# Design review: a nanobody against a bacterial PIN family toxin

A tryptophan on a helix was the only aromatic residue at this binding site, which otherwise mixed aliphatic side chains with polar and charged ones. The target was a bacterial protein of the PIN family, the putative toxin component of a toxin-antitoxin system.

Target sequence, possibly one domain of the protein: MKVIIDTNVLLSAAWKDKTPEEVVLWILSQDDWEWVVSEDILTEYREVIHREKFGLDSEILDRWETIIRELTTLIDINIDIEFPRDKRDAKFLACALISQADYFITGDKDFSEAKKIINTTVISVSAFKNLVIQK

Starting nanobody (VHH): QVQLQESGGGLVQAGGSLRLSCVASGRISSFYIMVWFRQAPGKERKFVAAILQDSTVYAESVKGRFTISRDNAKNTVHLQMNSLKPEDTAVYYCHSLDLTTLEKYWGKGTQVTVSS

This is the structural model for those sequences.
């Protein structure tokens, strides 16, 4: 199984918010699940978790930096894929297409139910816990 | 090279308790995920619980009954299993992912049998 994690879910897990942290730890604990990323996604992850306004402790930062560098599966996005409508999400959609990801986990409050984009289920962190982890 | 050894399994009546231990021998870092899996006869291995530092996650079937904990001084992780049910009968494996070396280790398992 392959999963893409939205940057805001990663940040919430780093802040030790209960549900995001549980979901990310569960994924890291599975031997048949992969957390997939692209270089653009990794760049965004690193930029966001190091923002001073979030005030993350240096020990927490070092741990999450090691996790995202070493425990993610890097997908090479060498293909020009155009996403005409939402440039903010374009890097995640490109990664989902190329990796054939099973899930994209987001904290977007506009998602009331699981959706499917191409072959990827777009799902909230709370819905992933309730429908995938707790099932 | 790290070796994991489970202990504390056995035969217990339904409603009883057991405490499993997983001891890591060799050089394991202080930054690792420890996971308990279980495998009932003829079934796939299933996730039970995981711990990273002080963060924990549980399978829904064991939540509120099982508690995972660490003793860093002894390189030991425990699984306290309370209110045991016959469906908890399985071989319990510990599994570690060292986040510094990226090495993965499996224990040989310990049998837990819960009689009705």
């Amino acid at each position: 199984m392959k999963v893409i994690i939205d940057t805001n879910v990663l940040l919430s897990a780093a802040w030790k918010d209960k549900t995001p942290e549980e979901v990310v730890l569960w994924i890291l604990s599975q031997d048949d699940w992969e957390w997939v990323v692209s270089e653009d996604i990794l760049t965004e992850y690193r930029e966001v978790i190091h923002r001073e306004k979030f005030g993350l402790d240096s020990e927490i930062l070092d741990r999450w930096e090691t996790i995202i560098r070493e425990l993610t599966t890097l997908i090479d996005i060498n293909i020009d894929i155009e996403f005409p409508r939402d440039k903010r999400d374009a890097k995640f959609l490109a990664c989902a297409l190329i990796s054939q990801a099973d899930y994209f986990i987001t904290g977007d409050k506009d998602f009331s139910e699981a959706k499917k984009i191409i072959n990827t289920t777009v799902i909230s962190v709370s819905a992933f816990k309730n429908l995938v982890i707790q099932k | 090279q790290v070796q994991l050894q489970e202990s504390g399994g056995g035969l217990v009546q339904a409603g009883g308790s057991l405490r499993l231990s997983c001891v890591a021998s060799g050089r394991i870092s202080s930054f690792y995920i420890m996971v308990w899996f279980r495998q009932a006869p003829g079934k796939e291995r299933k996730f039970v619980a995981a711990i990273l530092q002080d963060s924990t996650v549980y399978a829904e079937s064991v939540k509120g009954r099982f508690t995972i904990s660490r003793d860093n001084a002894k390189n030991t992780v425990h699984l306290q299993m309370n209110s045991l049910k016959p469906e908890d009968t399985a071989v319990y494996y510990c599994h570690s992912l060292d986040l510094t070396t990226l090495e993965k280790y499996w224990g040989k398992g310990t049998q837990v049998t819960v009689s009705s």

Residues are numbered sequentially along each chain, without an antibody numbering scheme. All structures and outcomes were computed rather than measured, so each verdict on binding is a prediction from a modelled interface.

In the starting design, the binder's CDR2 loop lay against the target helix carrying E21, L25 and the tryptophan, W26. CDR1 reached target L28, S29, R63 and T66, while CDR3 met target E70 and L71. Each candidate was built from the current lead, initially this design, and compared with it.

## Candidate 1: V57H

Binder V57, in CDR2, rested against target E22, L25 and W26. Changing it to histidine was predicted to weaken binding greatly. The candidate could not be placed reliably on the target, so its contacts were unknown. A larger, polar ring probably fitted poorly beside the target's leucine and tryptophan.

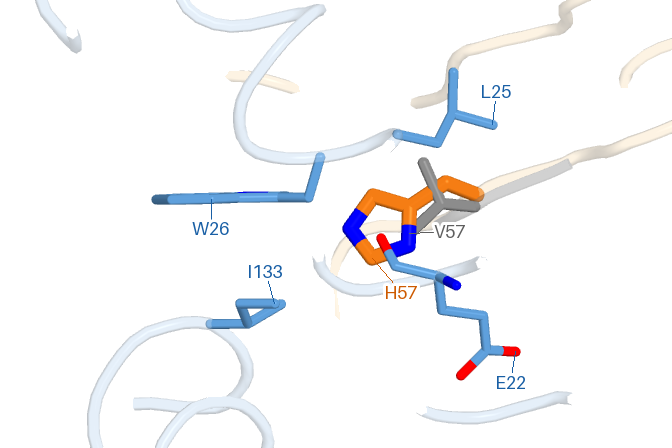
V57H laid onto the earlier design's pose near target E22, L25, W26 and I133, with the old side chain gray, the new one orange and target residues blue. The close-ups each come from a single predicted structure, whose polar contacts are dashed; only those that persist from model to model count as bonds in the text.

## Candidate 2: L52G

This change removed the side chain of CDR2 residue L52, which only grazed target L25 and I67. Predicted binding weakened sharply, and no trustworthy binding arrangement emerged. The leucine may have filled space or supported the loop in a way that flexible glycine could not.

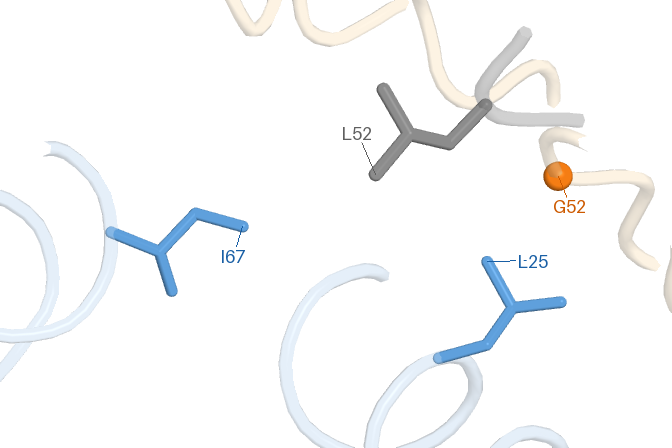
L52G beside target L25 and I67.

## Candidate 3: S55H

In CDR2, S55 lay against target E21 and formed a hydrogen bond with it. Histidine here was predicted to weaken binding severely. The model left the binder's position uncertain, but a rigid ring may have been unable to reproduce the small hydroxyl's hydrogen bond in the space available.

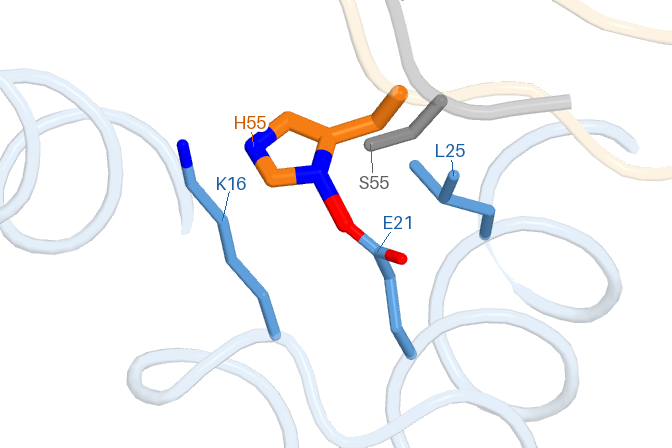
S55H with target K16, E21 and L25.

## Candidate 4: L102V

CDR3 residue L102, which touched target E70, was shortened to valine. Predicted binding stayed about the same, and the starting design remained the current lead. The valine contacted both E70 and L71 of the target, suggesting that a smaller aliphatic group served this surface about equally well.

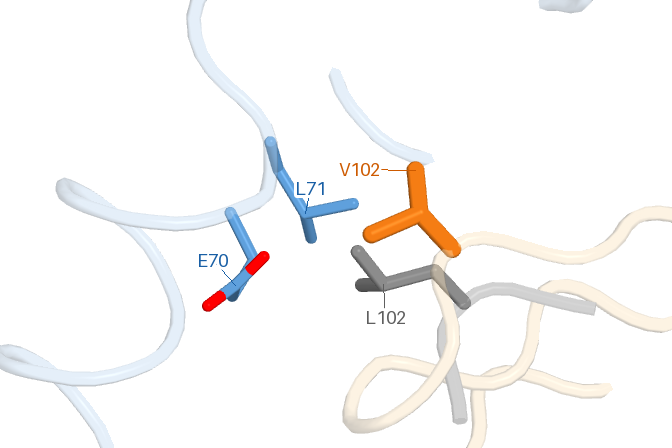
L102V next to target E70 and L71.

## Candidate 5: Q53D

Aspartate replaced Q53, a CDR2 residue that leaned on target R63. The change was predicted to strengthen binding and was carried forward. Binder D53 formed a salt bridge with that arginine, and the gain plausibly came from exchanging a neutral amide for a complementary negative charge.

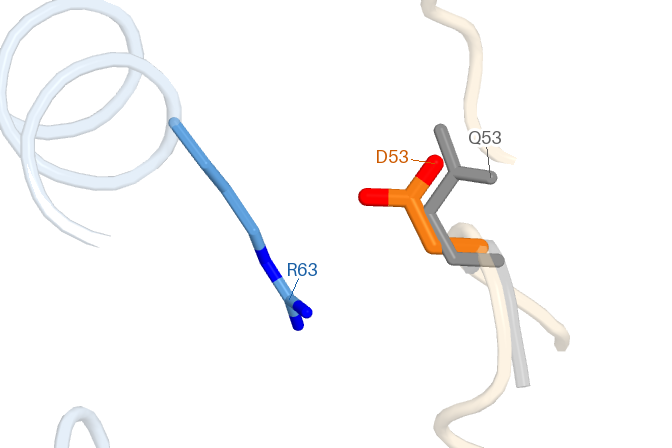
Q53D and target R63.

## Candidate 6: F31L

The ring of F31, in CDR1, sat against target R63 and T66. Substituting leucine left predicted binding essentially unchanged, and the change was not kept. The leucine made no lasting contact with the target, while binder D53 came near the like charge of target E59. These contacts did not explain why there was no clear cost.

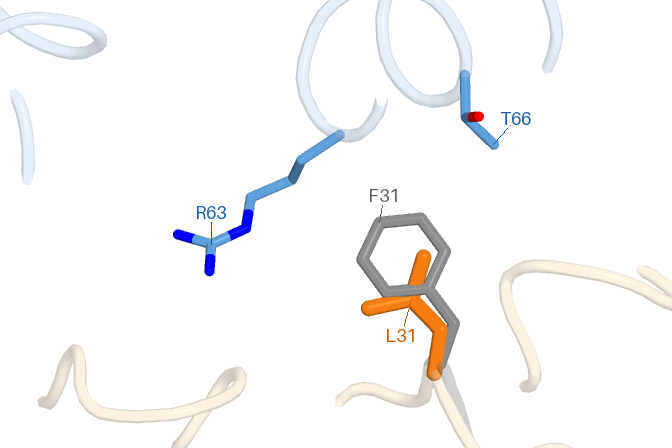
F31L near target R63 and T66.

## Candidate 7: F31W

The same CDR1 phenylalanine, against target R63 and T66, was next enlarged to tryptophan. Modelled binding strengthened, making this candidate the current lead.

Binder W31 retained both contacts and also reached target I67. Elsewhere, binder L52 settled against target L25, L102 took over from binder L99 at target L71, and binder D54 lost its salt bridge to target K16. The broader indole ring probably covered the helix better, although the surrounding shifts may have contributed.

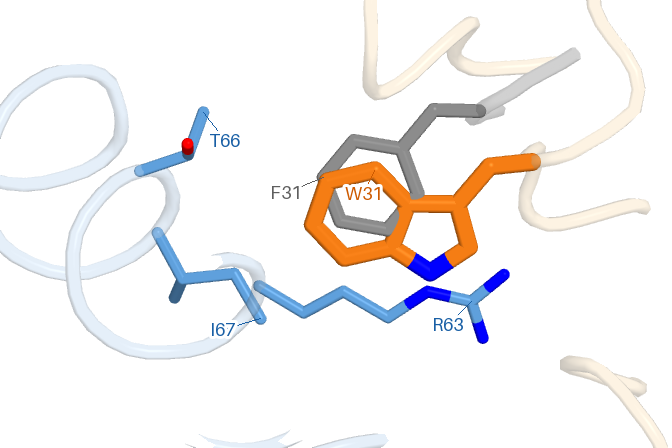
F31W with target R63, T66 and I67.

## Candidate 8: E103R

E103, in CDR3, had no persistent contact with the target, and arginine reversed its charge. This made no appreciable difference to predicted binding, so glutamate stayed. The arginine found no steady partner either, and was presumably too far from the target for its charge to matter.

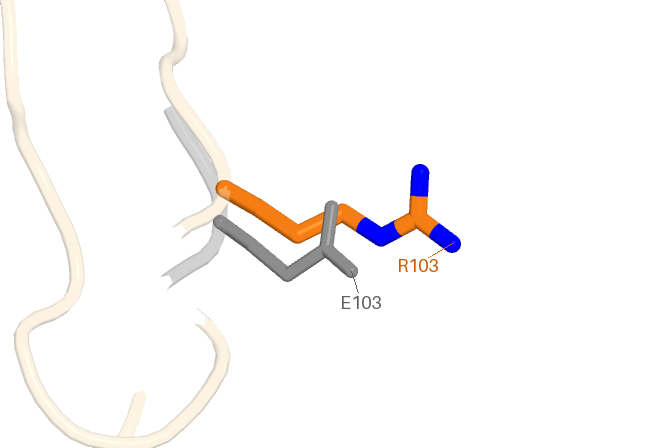
E103R, with no target residue close enough to be drawn.

## Candidate 9: V57K+K104H

Two binder residues changed together: V57 in CDR2, which touched target L25 and W26, and K104 in CDR3, which formed a salt bridge with target D31. The pair was predicted to weaken binding greatly, and the complex could not be modelled with confidence.

Lysine may have put a charge against a hydrophobic patch, while the mostly neutral histidine may have given up the salt bridge. The earlier V57H result cast suspicion on position 57, but the two effects could not be separated.

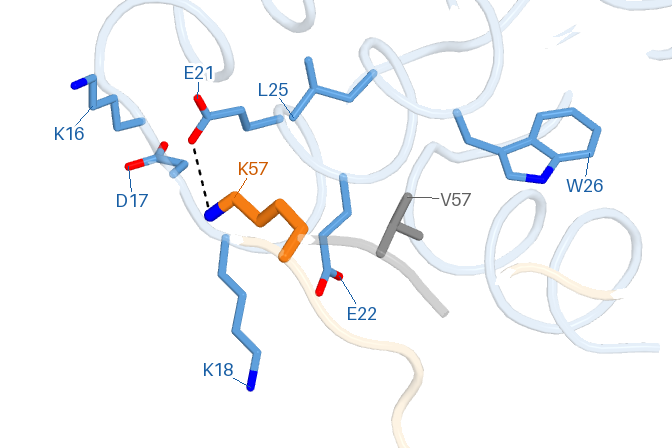
V57K among target K16, D17, K18, E21, E22, L25 and W26.

## Candidate 10: L52V

In the current lead, CDR2 residue L52 rested on target L25. Trimming it to valine produced a large weakening of predicted binding. Valine still touched the same target leucine, so the contacts did not account for the loss. Together with L52G, the result suggested that leucine's length or shape mattered, perhaps for holding CDR2 in position.

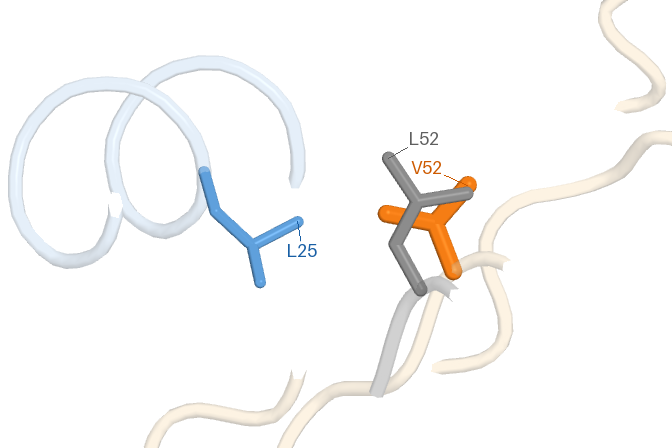
L52V beside target L25.

## Candidate 11: L102W

Tryptophan was introduced at CDR3 position 102, where leucine met target E70 and L71. Binding was predicted to weaken, and the current lead stood. The ring kept those contacts and added target T66, so a wider reach was not sufficient. Its bulk may have strained the fit of the loop.

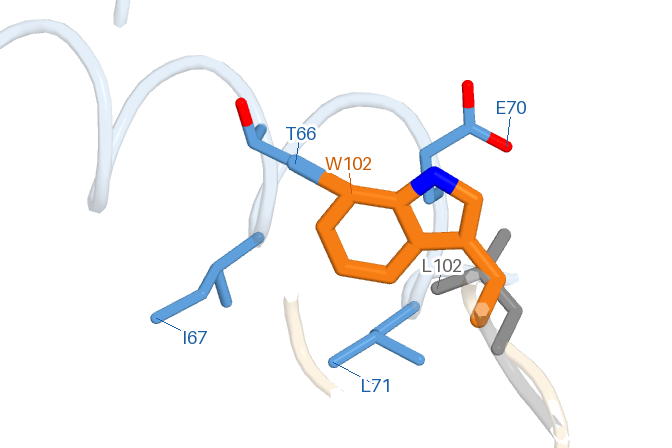
L102W with target T66, I67, E70 and L71.

## Candidate 12: T56Y

T56, in CDR2, made only glancing contact with target E22 and L25. With tyrosine in its place, predicted binding held level, and the change was not adopted. The ring merely brushed the same residues, suggesting that this position pointed largely away from the interface.

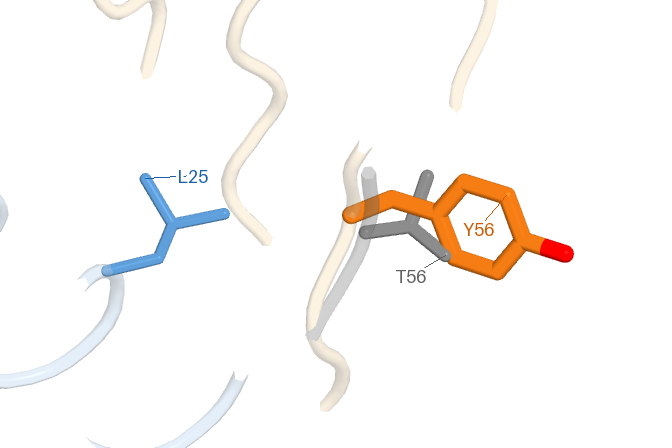
T56Y near target L25.

## Candidate 13: S55R+L102I

This candidate changed S55 in CDR2, hydrogen-bonded to target E21, and L102 in CDR3, lying against target E70 and L71. Together the changes were predicted to strengthen binding, and both entered the current lead.

Binder R55 formed a salt bridge with target E21 and a hydrogen bond to the backbone of target K16, while lying along target K18, E21, E22 and L25. Binder I102 kept the leucine's contacts and added target T66. Binder A50 also met target L25, whereas binder K104 lost its salt bridge to target D31.

Arginine's long, flexible chain and charged tip could explain why it suited a position where histidine had not. Neither change was tested alone, however, so the gain belonged to the pair.

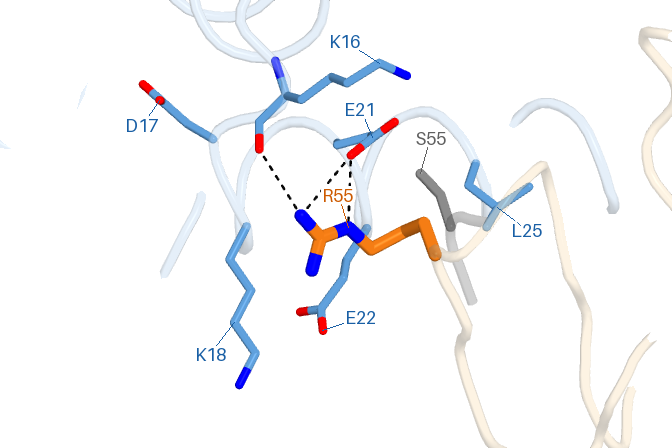
S55R among target K16, D17, K18, E21, E22 and L25.

## Candidate 14: I33W

CDR1 residue I33 was nestled against target L25 and L28. Enlarging it to tryptophan was predicted to weaken binding drastically. Of those two leucines, the ring touched only L25. Binder W31 also lost target I67, binder V35 lost target S29, and binder A50 lost target L25. This spread of losses suggested that an oversized side chain had pushed its neighbours off the surface.

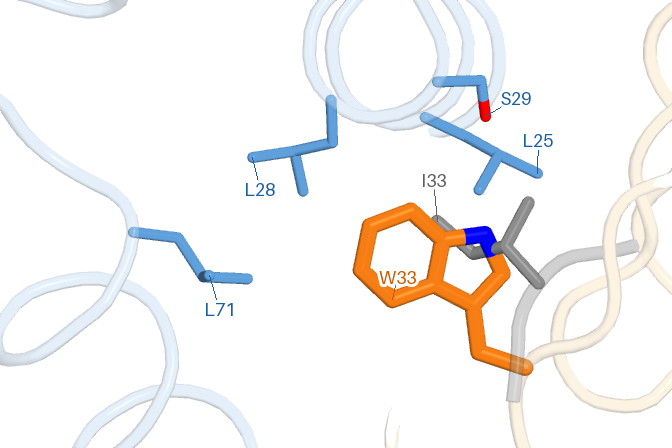
I33W with target L25, L28, S29 and L71.

## Candidate 15: K104R

By this point K104, in CDR3, had no stable partner on the target. Exchanging it for arginine strengthened predicted binding, and the candidate became the current lead.

Binder R104 donated a hydrogen bond to the backbone of target L28 and lay against target D31, which also gained a hydrogen bond from binder W106. Binder W31 made contact with target T66 again. In return, binder A50 left target L25, binder R55 left target E22, and binder D53 lost a salt bridge it had acquired with target K16. The guanidinium group probably helped by reaching a backbone carbonyl near the helix end that lysine had not engaged.

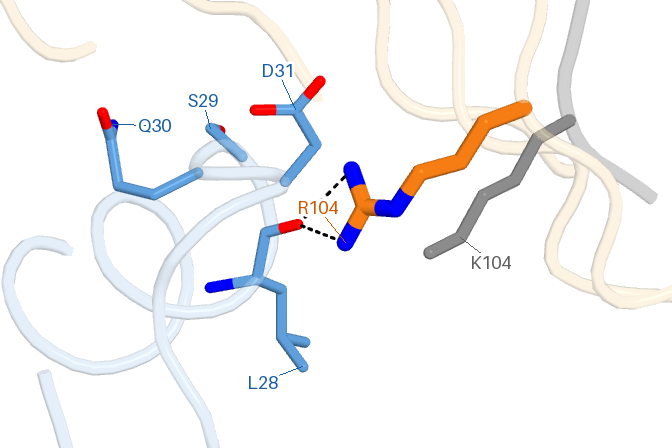
K104R beside target L28, S29, Q30 and D31.

## Candidate 16: L97W

L97, in CDR3, made a leucine-to-leucine contact with target L71. A tryptophan there was predicted to weaken binding and was set aside. It still touched that leucine, but binder R104 and W106 lost their newly gained interactions at target L28 and D31. Added contacts from binder F47 to target S29 and Q30, and a restored salt bridge from binder D53 to target K16, apparently did not compensate. The larger ring may have displaced the far end of CDR3.

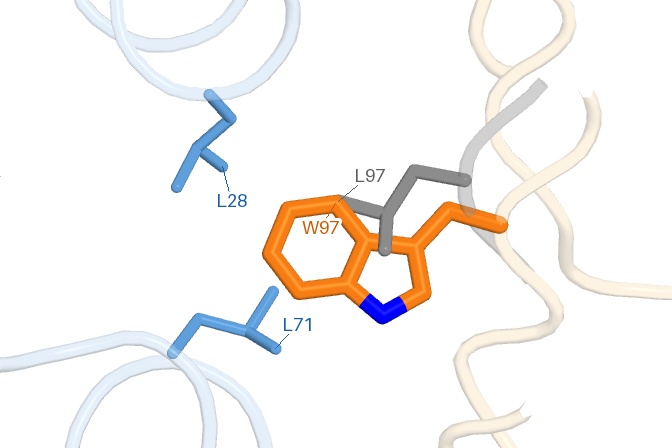
L97W near target L28 and L71.

## Candidate 17: V35K

Lysine replaced V35, a CDR1 residue in contact with target S29. Computed binding weakened, so valine was retained. The lysine kept that contact and added a hydrogen bond to the backbone of target L28. Among the surrounding shifts, binder F47 moved from target W26 to S29 and Q30, binder F37 met target D31, and binder W31 lost target T66. The lost aromatic contacts and the cost of partly burying a charge may have outweighed the new hydrogen bond.

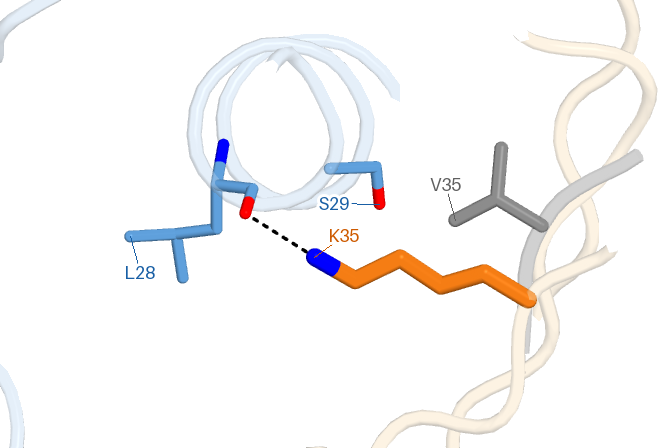
V35K with target L28 and S29.

## The resulting design: F31W+Q53D+S55R+L102I+K104R

Candidate 15 was the best design overall. Its accumulated changes were predicted to strengthen binding greatly over the starting nanobody, and its interface was modelled with confidence.

Final sequence: QVQLQESGGGLVQAGGSLRLSCVASGRISSWYIMVWFRQAPGKERKFVAAILDDRTVYAESVKGRFTISRDNAKNTVHLQMNSLKPEDTAVYYCHSLDLTTIERYWGKGTQVTVSS

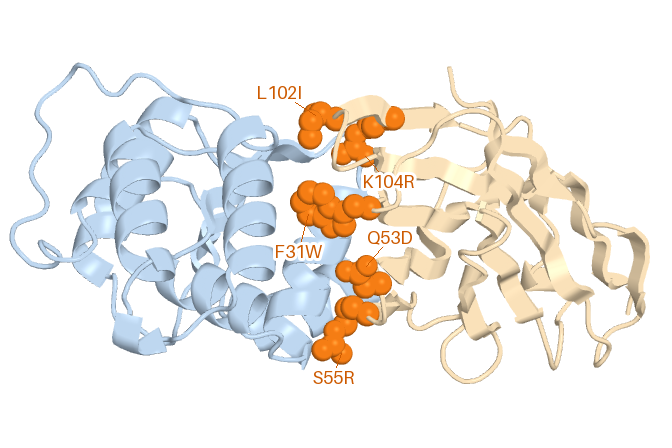
The whole final complex, with the target pale blue, the binder pale orange and the side chains that differ from the start shown as orange spheres.

## What this target wants from a binder

The predictions favored closely fitted aliphatic side chains over target L25, W26 and L28, supplied by binder I33, L52 and V57. Every candidate that altered one of these was predicted to bind far more weakly, even when the original contact looked slight. Nearby, binder V35 was preferred to lysine at target S29, and binder L97 to tryptophan at target L71.

Around that hydrophobic centre, the predictions favored complementary polar groups: aspartate at binder position 53 for target R63, and arginine at 104 for target D31 and the backbone of L28. Arginine at binder position 55 paired with target E21, though its support came only in combination with L102I. Along the target helix from R63 to E70, tryptophan was favored at binder position 31, while 102 accommodated leucine, valine or isoleucine.

The predictions argued against shrinking binder position 52, placing histidine at 55 or 57, and putting tryptophan at 33, 97 or 102. Lysine was disfavored at 35 and probably at 57, while the changes tried at 56 and 103 offered little. A new contact was most promising when it left the hydrophobic centre intact.